Mutations in a minibinder designed against a gamma-butyrobetaine hydroxylase-like domain

The target is the gamma-butyrobetaine hydroxylase-like N-terminal domain-containing protein from Chloroflexota.

Target sequence: MNIPEEIKLLPDGIHILWNDGVWCSYEYRTVRFQCGCAHCVNEMTGVRVISLSEISSDIQAIDYMYIGKYAVQFLWTDLHTTGIYPFETLRKLCETQNQ

Starting binder sequence: SFSDEEIEQFAKFFLRMLKRSPKKREAFLKFARENGISEDDITLENLAEIFKKYPDSEDFLEFFKEIAKAD

In silico complex, binder last:
Amino acid sequence: MNIPEEIKLLPDGIHILWNDGVWCSYEYRTVRFQCGCAHCVNEMTGVRVISLSEISSDIQAIDYMYIGKYAVQFLWTDLHTTGIYPFETLRKLCETQNQ
Amino acid sequence: SFSDEEIEQFAKFFLRMLKRSPKKREAFLKFARENGISEDDITLENLAEIFKKYPDSEDFLEFFKEIAKAD
Repeated sequence: MNIPEEIKLLPDGIHILWNDGVWCSYEYRTVRFQCGCAHCVNEMTGVRVISLSEISSDIQAIDYMYIGKYAVQFLWTDLHTTGIYPFETLRKLCETQNQ
Repeated sequence: SFSDEEIEQFAKFFLRMLKRSPKKREAFLKFARENGISEDDITLENLAEIFKKYPDSEDFLEFFKEIAKAD
């Protein structure tokens, strides 16, 4: 059961300390690209409809908000706020990045 | 382009952020004064209009970088 103990929004990215003591760092653009909302993913097919080139290299998150006890929502500098990121998704992303 | 509903959702989240972070609130109030926006005009509706212009404004990009540093 992986739950954030701490989330920091720093100039170089998103940093999460998980409850098992693991510290994960994420590039903003990588997390923004992984948004699963209806604007970024076709709900019928599950196919991502946004490309990485459509996301500014300067993208940042300026705040976050917990959704229940299972996810986080970010306030993005491209005005995108509709994405909900399950903790499981963020942890798997971190493990993939460390490979 | 963003819908009116999407811009409104952004503005609501932004206002919630200002309530949670006095440092980010002060940074935004400074930016607003520099752009001729009074504190009394900081409403959901006025913010939605401001944010409709965001993608094309280098001043907003610099402001958002500053507000990210405020914590």

All structures and changes in binding described here are computed predictions, not laboratory measurements.

As a result of Phe14Pro in the binder's first helix, predicted affinity falls. Phe14 rests against target Leu75, whereas the mutant cannot be placed reliably on the target. Proline removes the aromatic ring and a backbone hydrogen-bond donor, probably distorting the helix. The starting design remains the baseline.

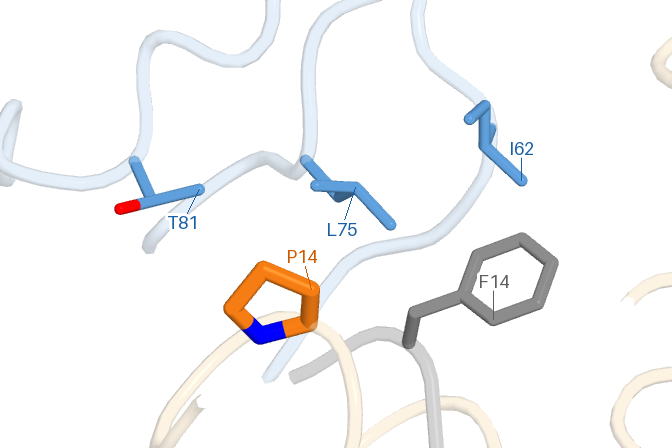
Phe14Pro near target Ile62, Leu75 and Thr81, with the old side chain gray, the new one orange and target residues blue. In every panel, a dashed line is a polar contact in that particular model; only those that persist from model to model count as bonds in the text.

Swapping in Phe10Tyr, also in helix 1, is predicted to give a much stronger binder. Tyrosine keeps the ring's contacts with target Leu75, Leu79 and Thr81, reaches Trp76 and His80, and hydrogen-bonds to the Trp76 backbone. The added hydroxyl plausibly anchors a ring that already fits. Elsewhere, binder Glu6 gains contact with target Thr82, binder Met17 with target Leu75, and binder Arg16 forms a salt bridge to target Asp63, although binder Arg20 loses a hydrogen bond to the target Tyr64 backbone. This mutant becomes the baseline.

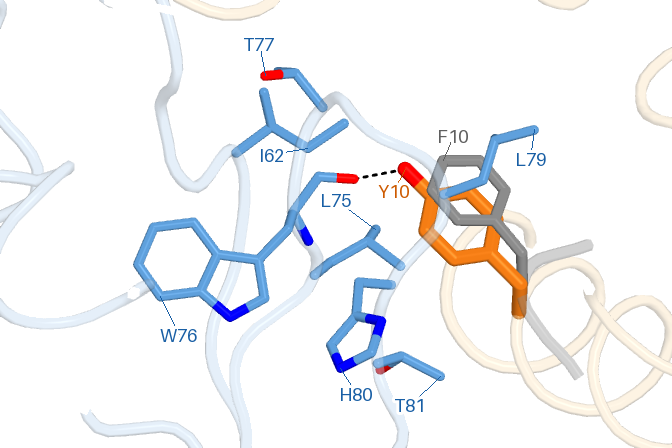
Phe10Tyr with target Leu75, Trp76, Leu79, His80 and Thr81.

For Glu6Asp/Gln9Arg/Phe14Tyr/Arg20Leu, the computed verdict is a large loss, and the baseline stands. No dependable binding mode emerges. These helix 1 mutations shorten the side chain that hydrogen-bonds to target His39, put a charge near target Thr81, add a hydroxyl beside target Ile62 and Leu75, and remove a salt bridge partner of target Asp63. Their effects cannot be separated here.

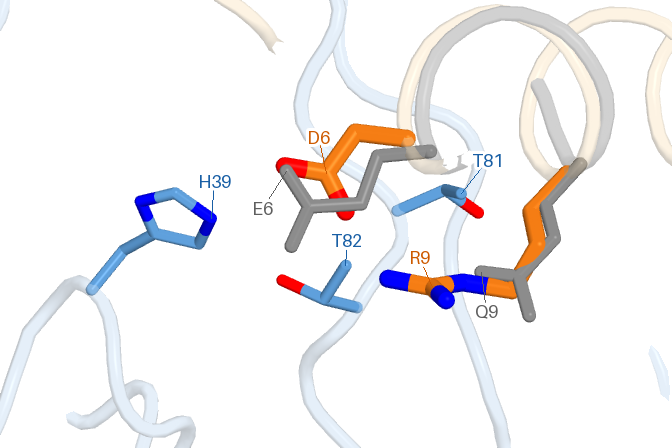
Glu6Asp and Gln9Arg, overlaid on the baseline pose, with target His39, Thr81 and Thr82.

With Phe51Leu in helix 3, some predicted affinity is lost. Phe51 lies against Leu79 in a target loop, which the smaller leucine only grazes. Reduced nonpolar contact is the likely cause, and phenylalanine is retained.

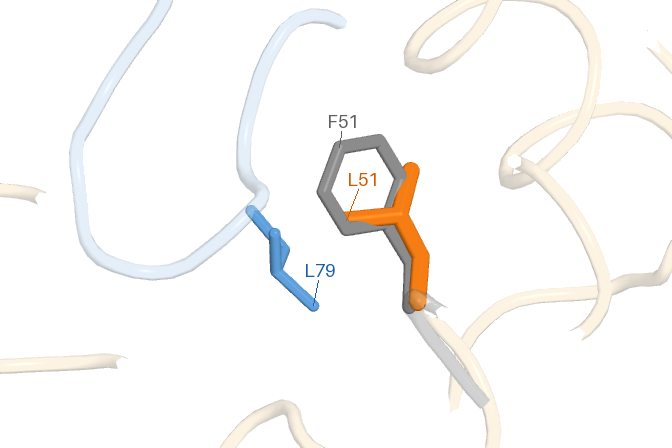
Phe51Leu beside target Leu79.

Introducing Phe13Met in helix 1 leaves a binder expected to be weaker. The ring of Phe13 spans target Asp63, Tyr64, Met65, Gln73, Phe74 and Leu75, while methionine reaches only Met65, Gln73 and Leu75. A broad, flat side chain appears to cover these strands better than a narrow, flexible one, and Phe13 stays.

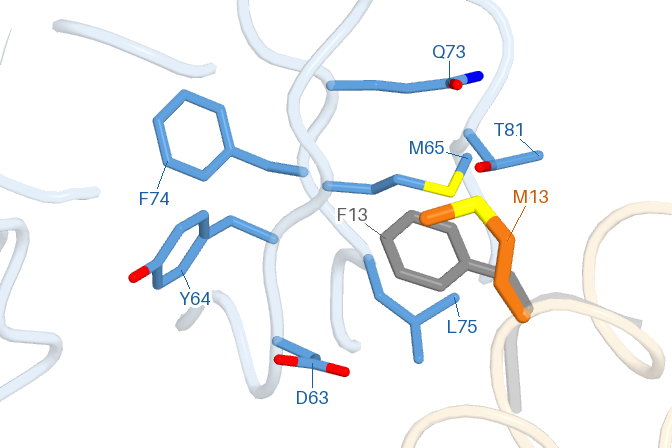
Phe13Met with target Asp63, Tyr64, Met65, Gln73, Phe74 and Leu75.

The predicted verdict on Glu6Leu is a large loss. Leucine still touches target His39 but cannot hydrogen-bond to it as glutamate does. It also gives up contact with target Thr82, and binder Phe2 no longer meets target His80. The polar interaction with His39 seems to matter more than simple contact, and Glu6 is kept.

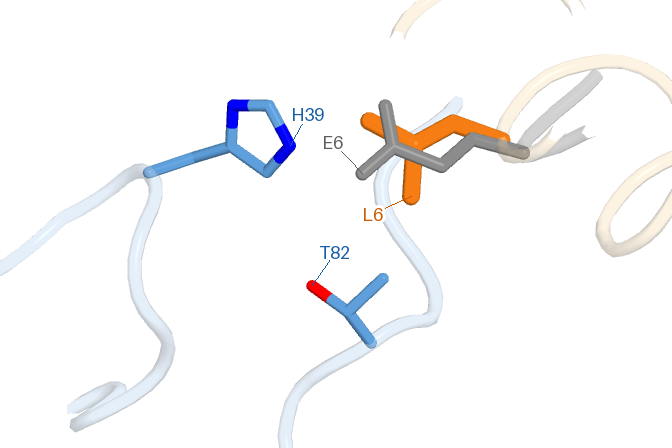
Glu6Leu with target His39 and Thr82.

As a result of Ala68Leu in helix 4, modelled affinity drops sharply. Ala68 makes only marginal contact with target Gln60 and Ile62, and with leucine the complex has no well-defined arrangement. The larger side chain may not fit where this helix approaches the target. The mutation is discarded.

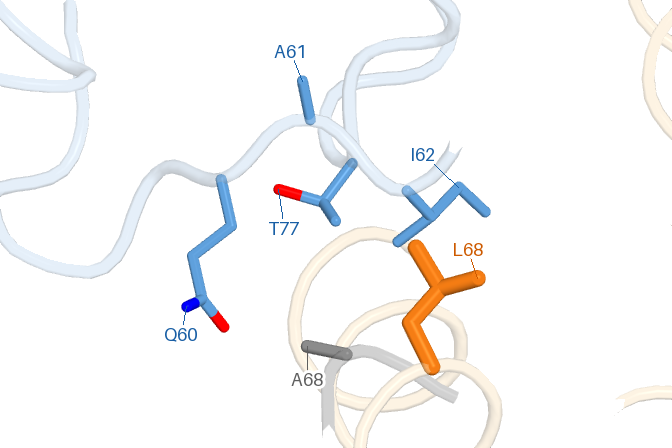
Ala68Leu, overlaid on the baseline pose, with target Gln60, Ala61, Ile62 and Thr77.

Swapping in Phe2Lys, in the N-terminal loop, yields a stronger predicted binder and a new baseline. Phe2 touches target His39, Leu79 and His80, whereas lysine keeps only Leu79, and binder Glu6 loses contact with target Thr82. The contacts do not explain the gain, though lysine may better suit a partly exposed chain end.

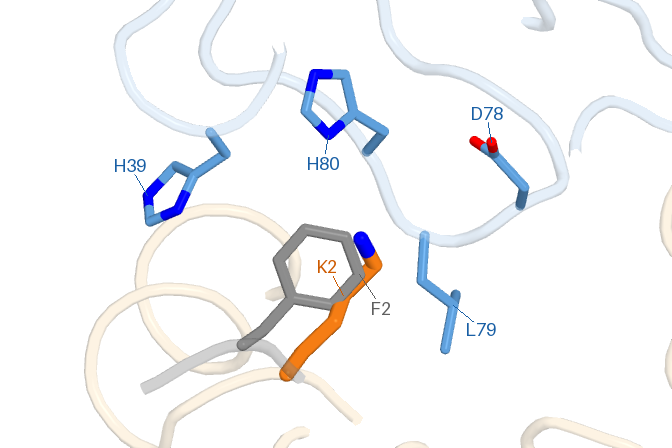
Phe2Lys with target His39, Leu79 and His80.

Leu61Arg, in helix 4, returns a computed verdict of a gain and is carried forward. Neither side chain contacts the target consistently, and binder Lys24 loses its hydrogen bond to the target Ile62 backbone. No direct interaction accounts for the result, although a positive charge could complement this acidic target.

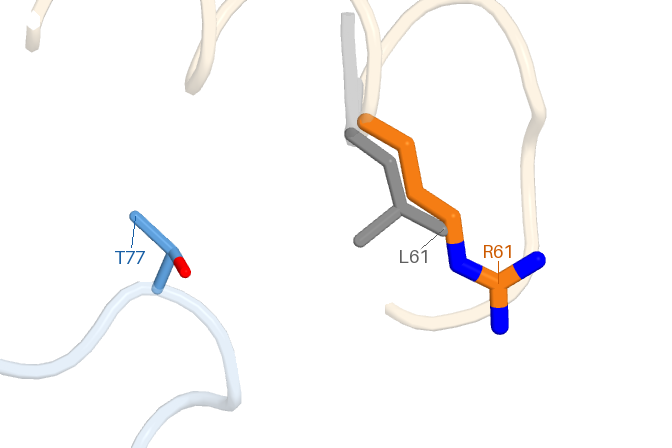
Leu61Arg with target Thr77.

With Arg20Lys in helix 1, predicted affinity is neither gained nor lost to any clear degree. Both side chains form a salt bridge with target Asp63, so either cation appears to serve. The baseline keeps arginine.

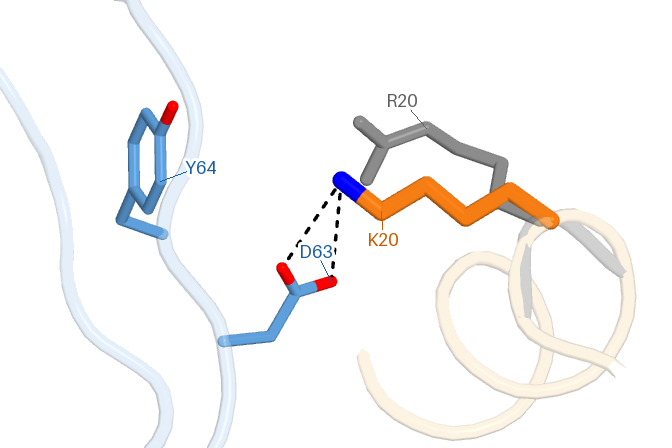
Arg20Lys with target Asp63 and Tyr64.

Introducing Phe14Tyr alone is expected to weaken binding, and it is not adopted. Both rings contact target Ile62 and Leu75, so the contacts show no obvious cause. Unlike the hydroxyl of binder Tyr10, this one finds no hydrogen-bond partner on the target and may be costly to bury among nonpolar side chains.

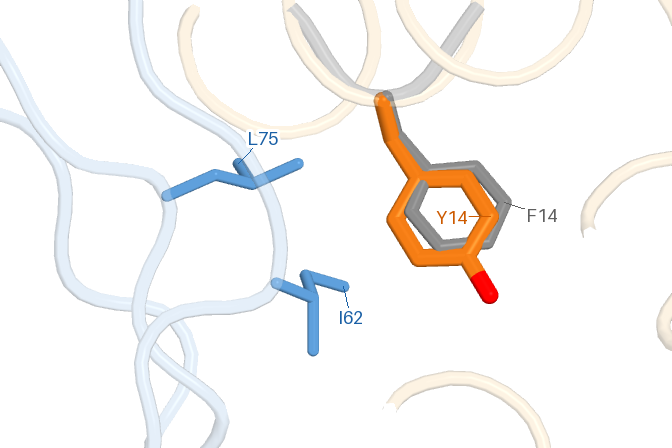
Phe14Tyr with target Ile62 and Leu75.

For Gln9Ser/Tyr10Arg/Met17Lys/Phe64Arg, the predicted verdict is a large loss, leaving the baseline unchanged. The mutant has no trustworthy placement on the target. Binder Tyr10, Met17 and Phe64 together cover target Ile62, Leu75 and Leu79, and all become charged, while serine shortens the side chain touching target Thr81. Charge on this hydrophobic patch is a likely problem, but no single mutation can be blamed.

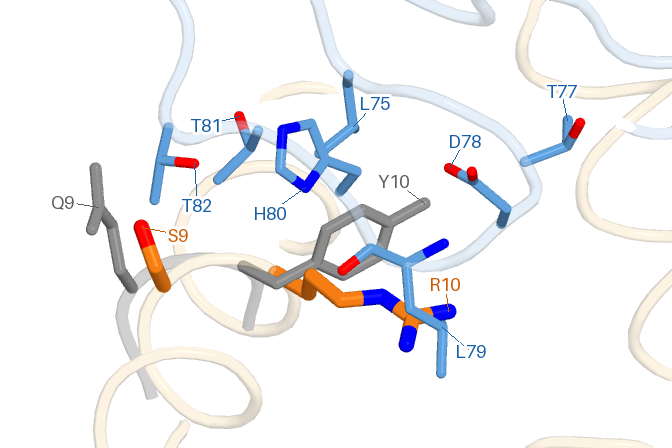
Tyr10Arg and Gln9Ser, overlaid on the baseline pose, with target Leu75, Leu79, His80 and Thr81.

As a result of Tyr10Trp, computed affinity decreases. Tryptophan preserves the hydrogen bond to the target Trp76 backbone and most neighboring contacts, but no longer packs against that residue. Binder Arg20 loses its salt bridge to target Asp63 and binder Phe60 its contact with target Leu79, although binder Lys24 regains its bond to target Ile62. The bulkier ring may shift the binder slightly, and tyrosine is retained.

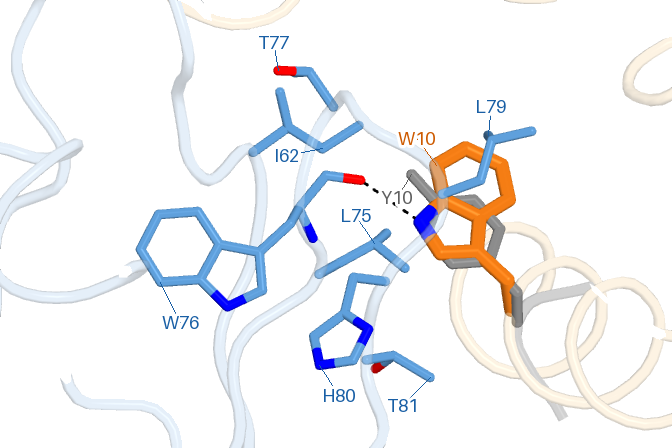
Tyr10Trp with target Leu75, Trp76, Leu79, His80 and Thr81.

Swapping in Asp71Asn at the C-terminus makes the binder stronger in the prediction, and this mutant becomes the baseline. Aspartate only brushes target Leu9, while asparagine settles against it and hydrogen-bonds to the target Ala61 backbone. Binder Lys24 also recovers its bond to the target Ile62 backbone. A neutral amide, able to donate hydrogen bonds, probably suits this spot better than a carboxylate.

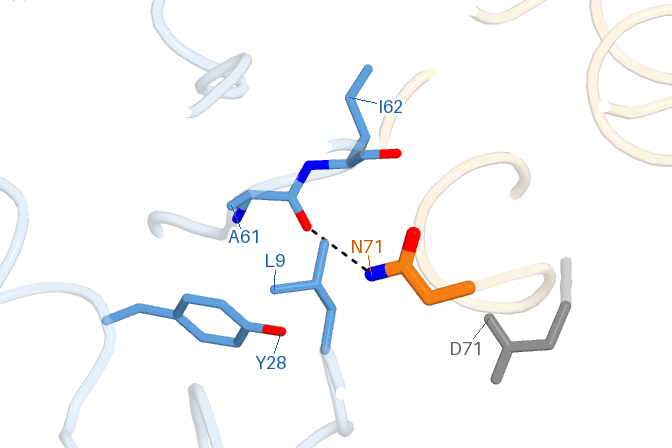
Asp71Asn with target Leu9, Ala61 and Ile62.

The computed verdict on Phe64Leu, in helix 4, is a loss. Leucine touches target Ile62, Thr77 and Leu79, as phenylalanine does, and binder Lys65 gains contact with target Asp58. However, binder Phe14 loses target Ile62, and binder Asn71 loses both its Leu9 contact and its Ala61 hydrogen bond. With these neighbors, the smaller residue may alter how the helix sits. The baseline is unchanged.

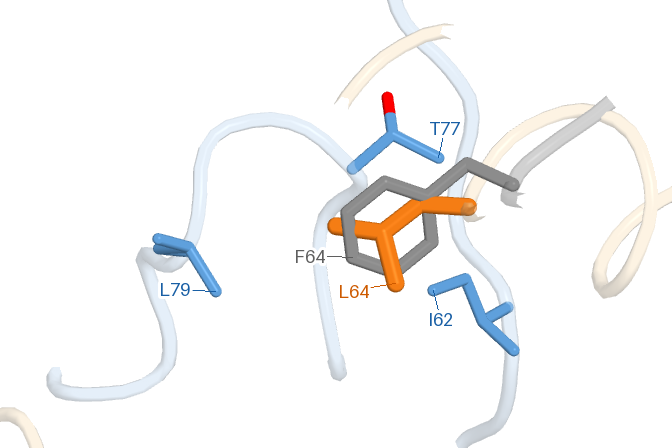
Phe64Leu with target Ile62, Thr77 and Leu79.

With Glu6Ser/Met17Phe/Phe51Gln/Pro55Thr, predicted affinity falls steeply, and the set is dropped. The binding geometry is uncertain. The mutations remove the glutamate bonded to target His39, put a rigid ring where methionine meets target Ile62, Asp63 and Leu75, and place polar groups near target Leu79. Earlier losses at binder positions 6 and 51 make those changes plausible contributors, though none is isolated.

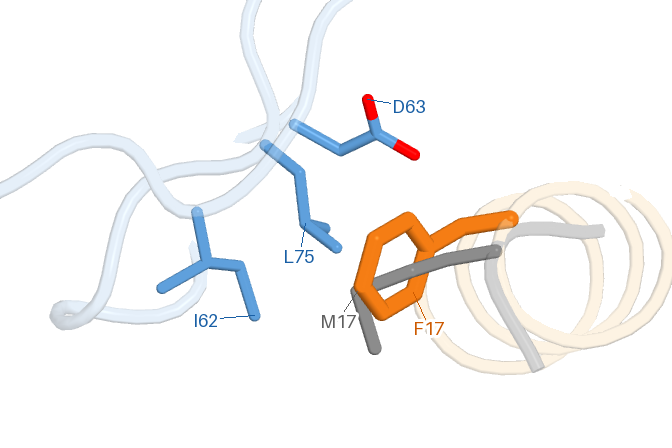
Met17Phe with target Ile62, Asp63 and Leu75.

Introducing Pro55Gln/Phe64Leu/Lys65Leu/Ile67Leu gives a stronger predicted binder, which becomes the baseline. In helix 4, Leu65 packs against target Asp58, Gln60 and Thr77, where lysine only skimmed Asp58. Binder Leu64 and Leu67 keep their predecessors' contacts, and loop residue 55 remains at the fringe of target Leu79. Binder Arg61 gains a salt bridge to target Asp58, and binder Lys24 trades its hydrogen bond to target Ile62 for packing. Against this, binder Phe14 loses target Ile62, binder Phe51 loses target Leu79, and binder Lys2 approaches the like charge of target Arg32. The wider footprint of Leu65 is a plausible contributor, but the gain belongs to the set, especially as Phe64Leu alone is unfavorable.

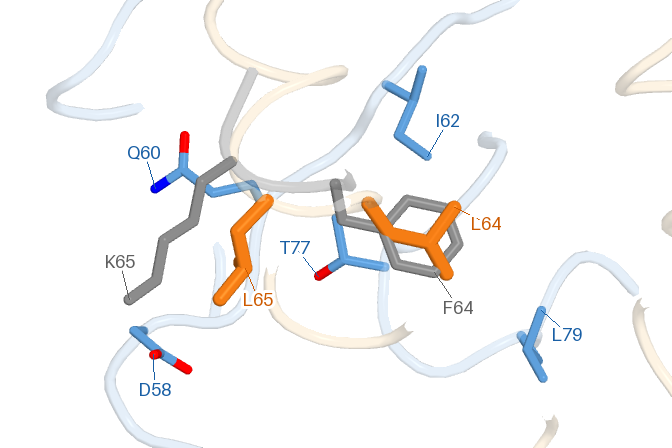
Phe64Leu and Lys65Leu with target Asp58, Gln60, Ile62, Thr77 and Leu79.

For Arg20His, the predicted verdict is about neutral. In this baseline Arg20 makes only glancing contact with target Asp63 and Tyr64, while histidine hydrogen-bonds to Asp63. As with lysine, the exchange matters little, suggesting a tolerant position. Arginine stays.

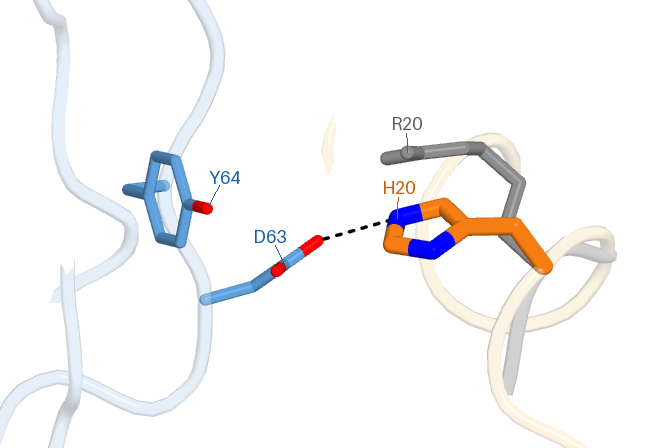
Arg20His with target Asp63 and Tyr64.

As a result of Ala68Ile, modelled affinity is reduced. Isoleucine adds target Ala61 to alanine's contacts with Gln60 and Ile62, but binder Leu64 loses target Leu79. Together with the leucine result, this suggests that bulk here displaces helix 4, and alanine is retained.

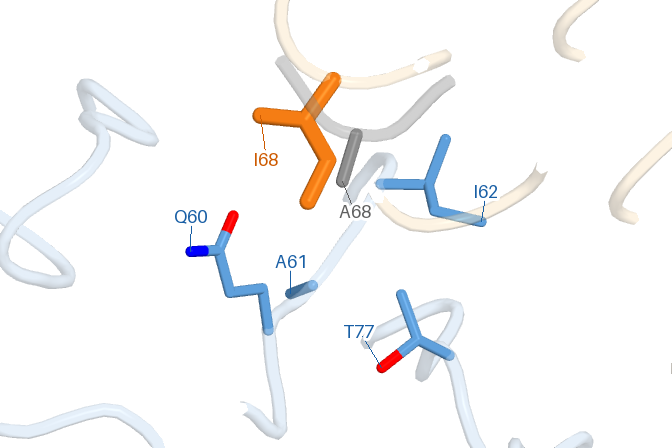
Ala68Ile with target Gln60, Ala61 and Ile62.

The best design overall carries Phe2Lys/Phe10Tyr/Pro55Gln/Leu61Arg/Phe64Leu/Lys65Leu/Ile67Leu/Asp71Asn. It is predicted to bind far better than the starting design, with a confidently modelled interface.

Final binder sequence: SKSDEEIEQYAKFFLRMLKRSPKKREAFLKFARENGISEDDITLENLAEIFKKYQDSEDFREFLLELAKAN

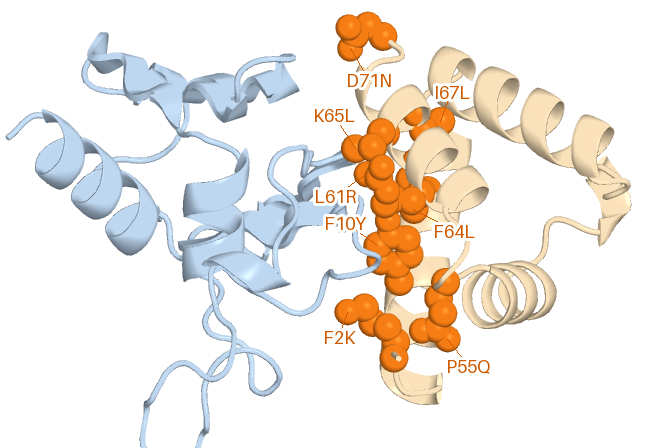
The final complex, with the target pale blue, the binder pale orange and side chains that differ from the start as orange spheres.

The predictions favor a binder that covers target Ile62, Leu75 and Leu79 with nonpolar side chains from helices 1 and 4. On helix 1, they favor tyrosine at position 10 to reach the target Trp76 backbone, phenylalanine at 13 and 14, and glutamate at 6 to bond with target His39. Binder Met17 also lines the patch, though it is never varied alone. On helix 4, they favor a small alanine at 68, arginine at 61 near target Asp58, and leucines at 64, 65 and 67, supported only as a set that includes Gln55. Phenylalanine is preferred to leucine at 51. At the binder's ends, Lys2 and Asn71 are favored, although the Asn71 contacts are not evident in the final interface, while position 20 accepts arginine, lysine or histidine. The predictions disfavor proline or tyrosine at 14, tryptophan at 10, methionine at 13, leucine at 6, bulk at 68 and, with less certainty about individual positions, charged side chains over the hydrophobic patch.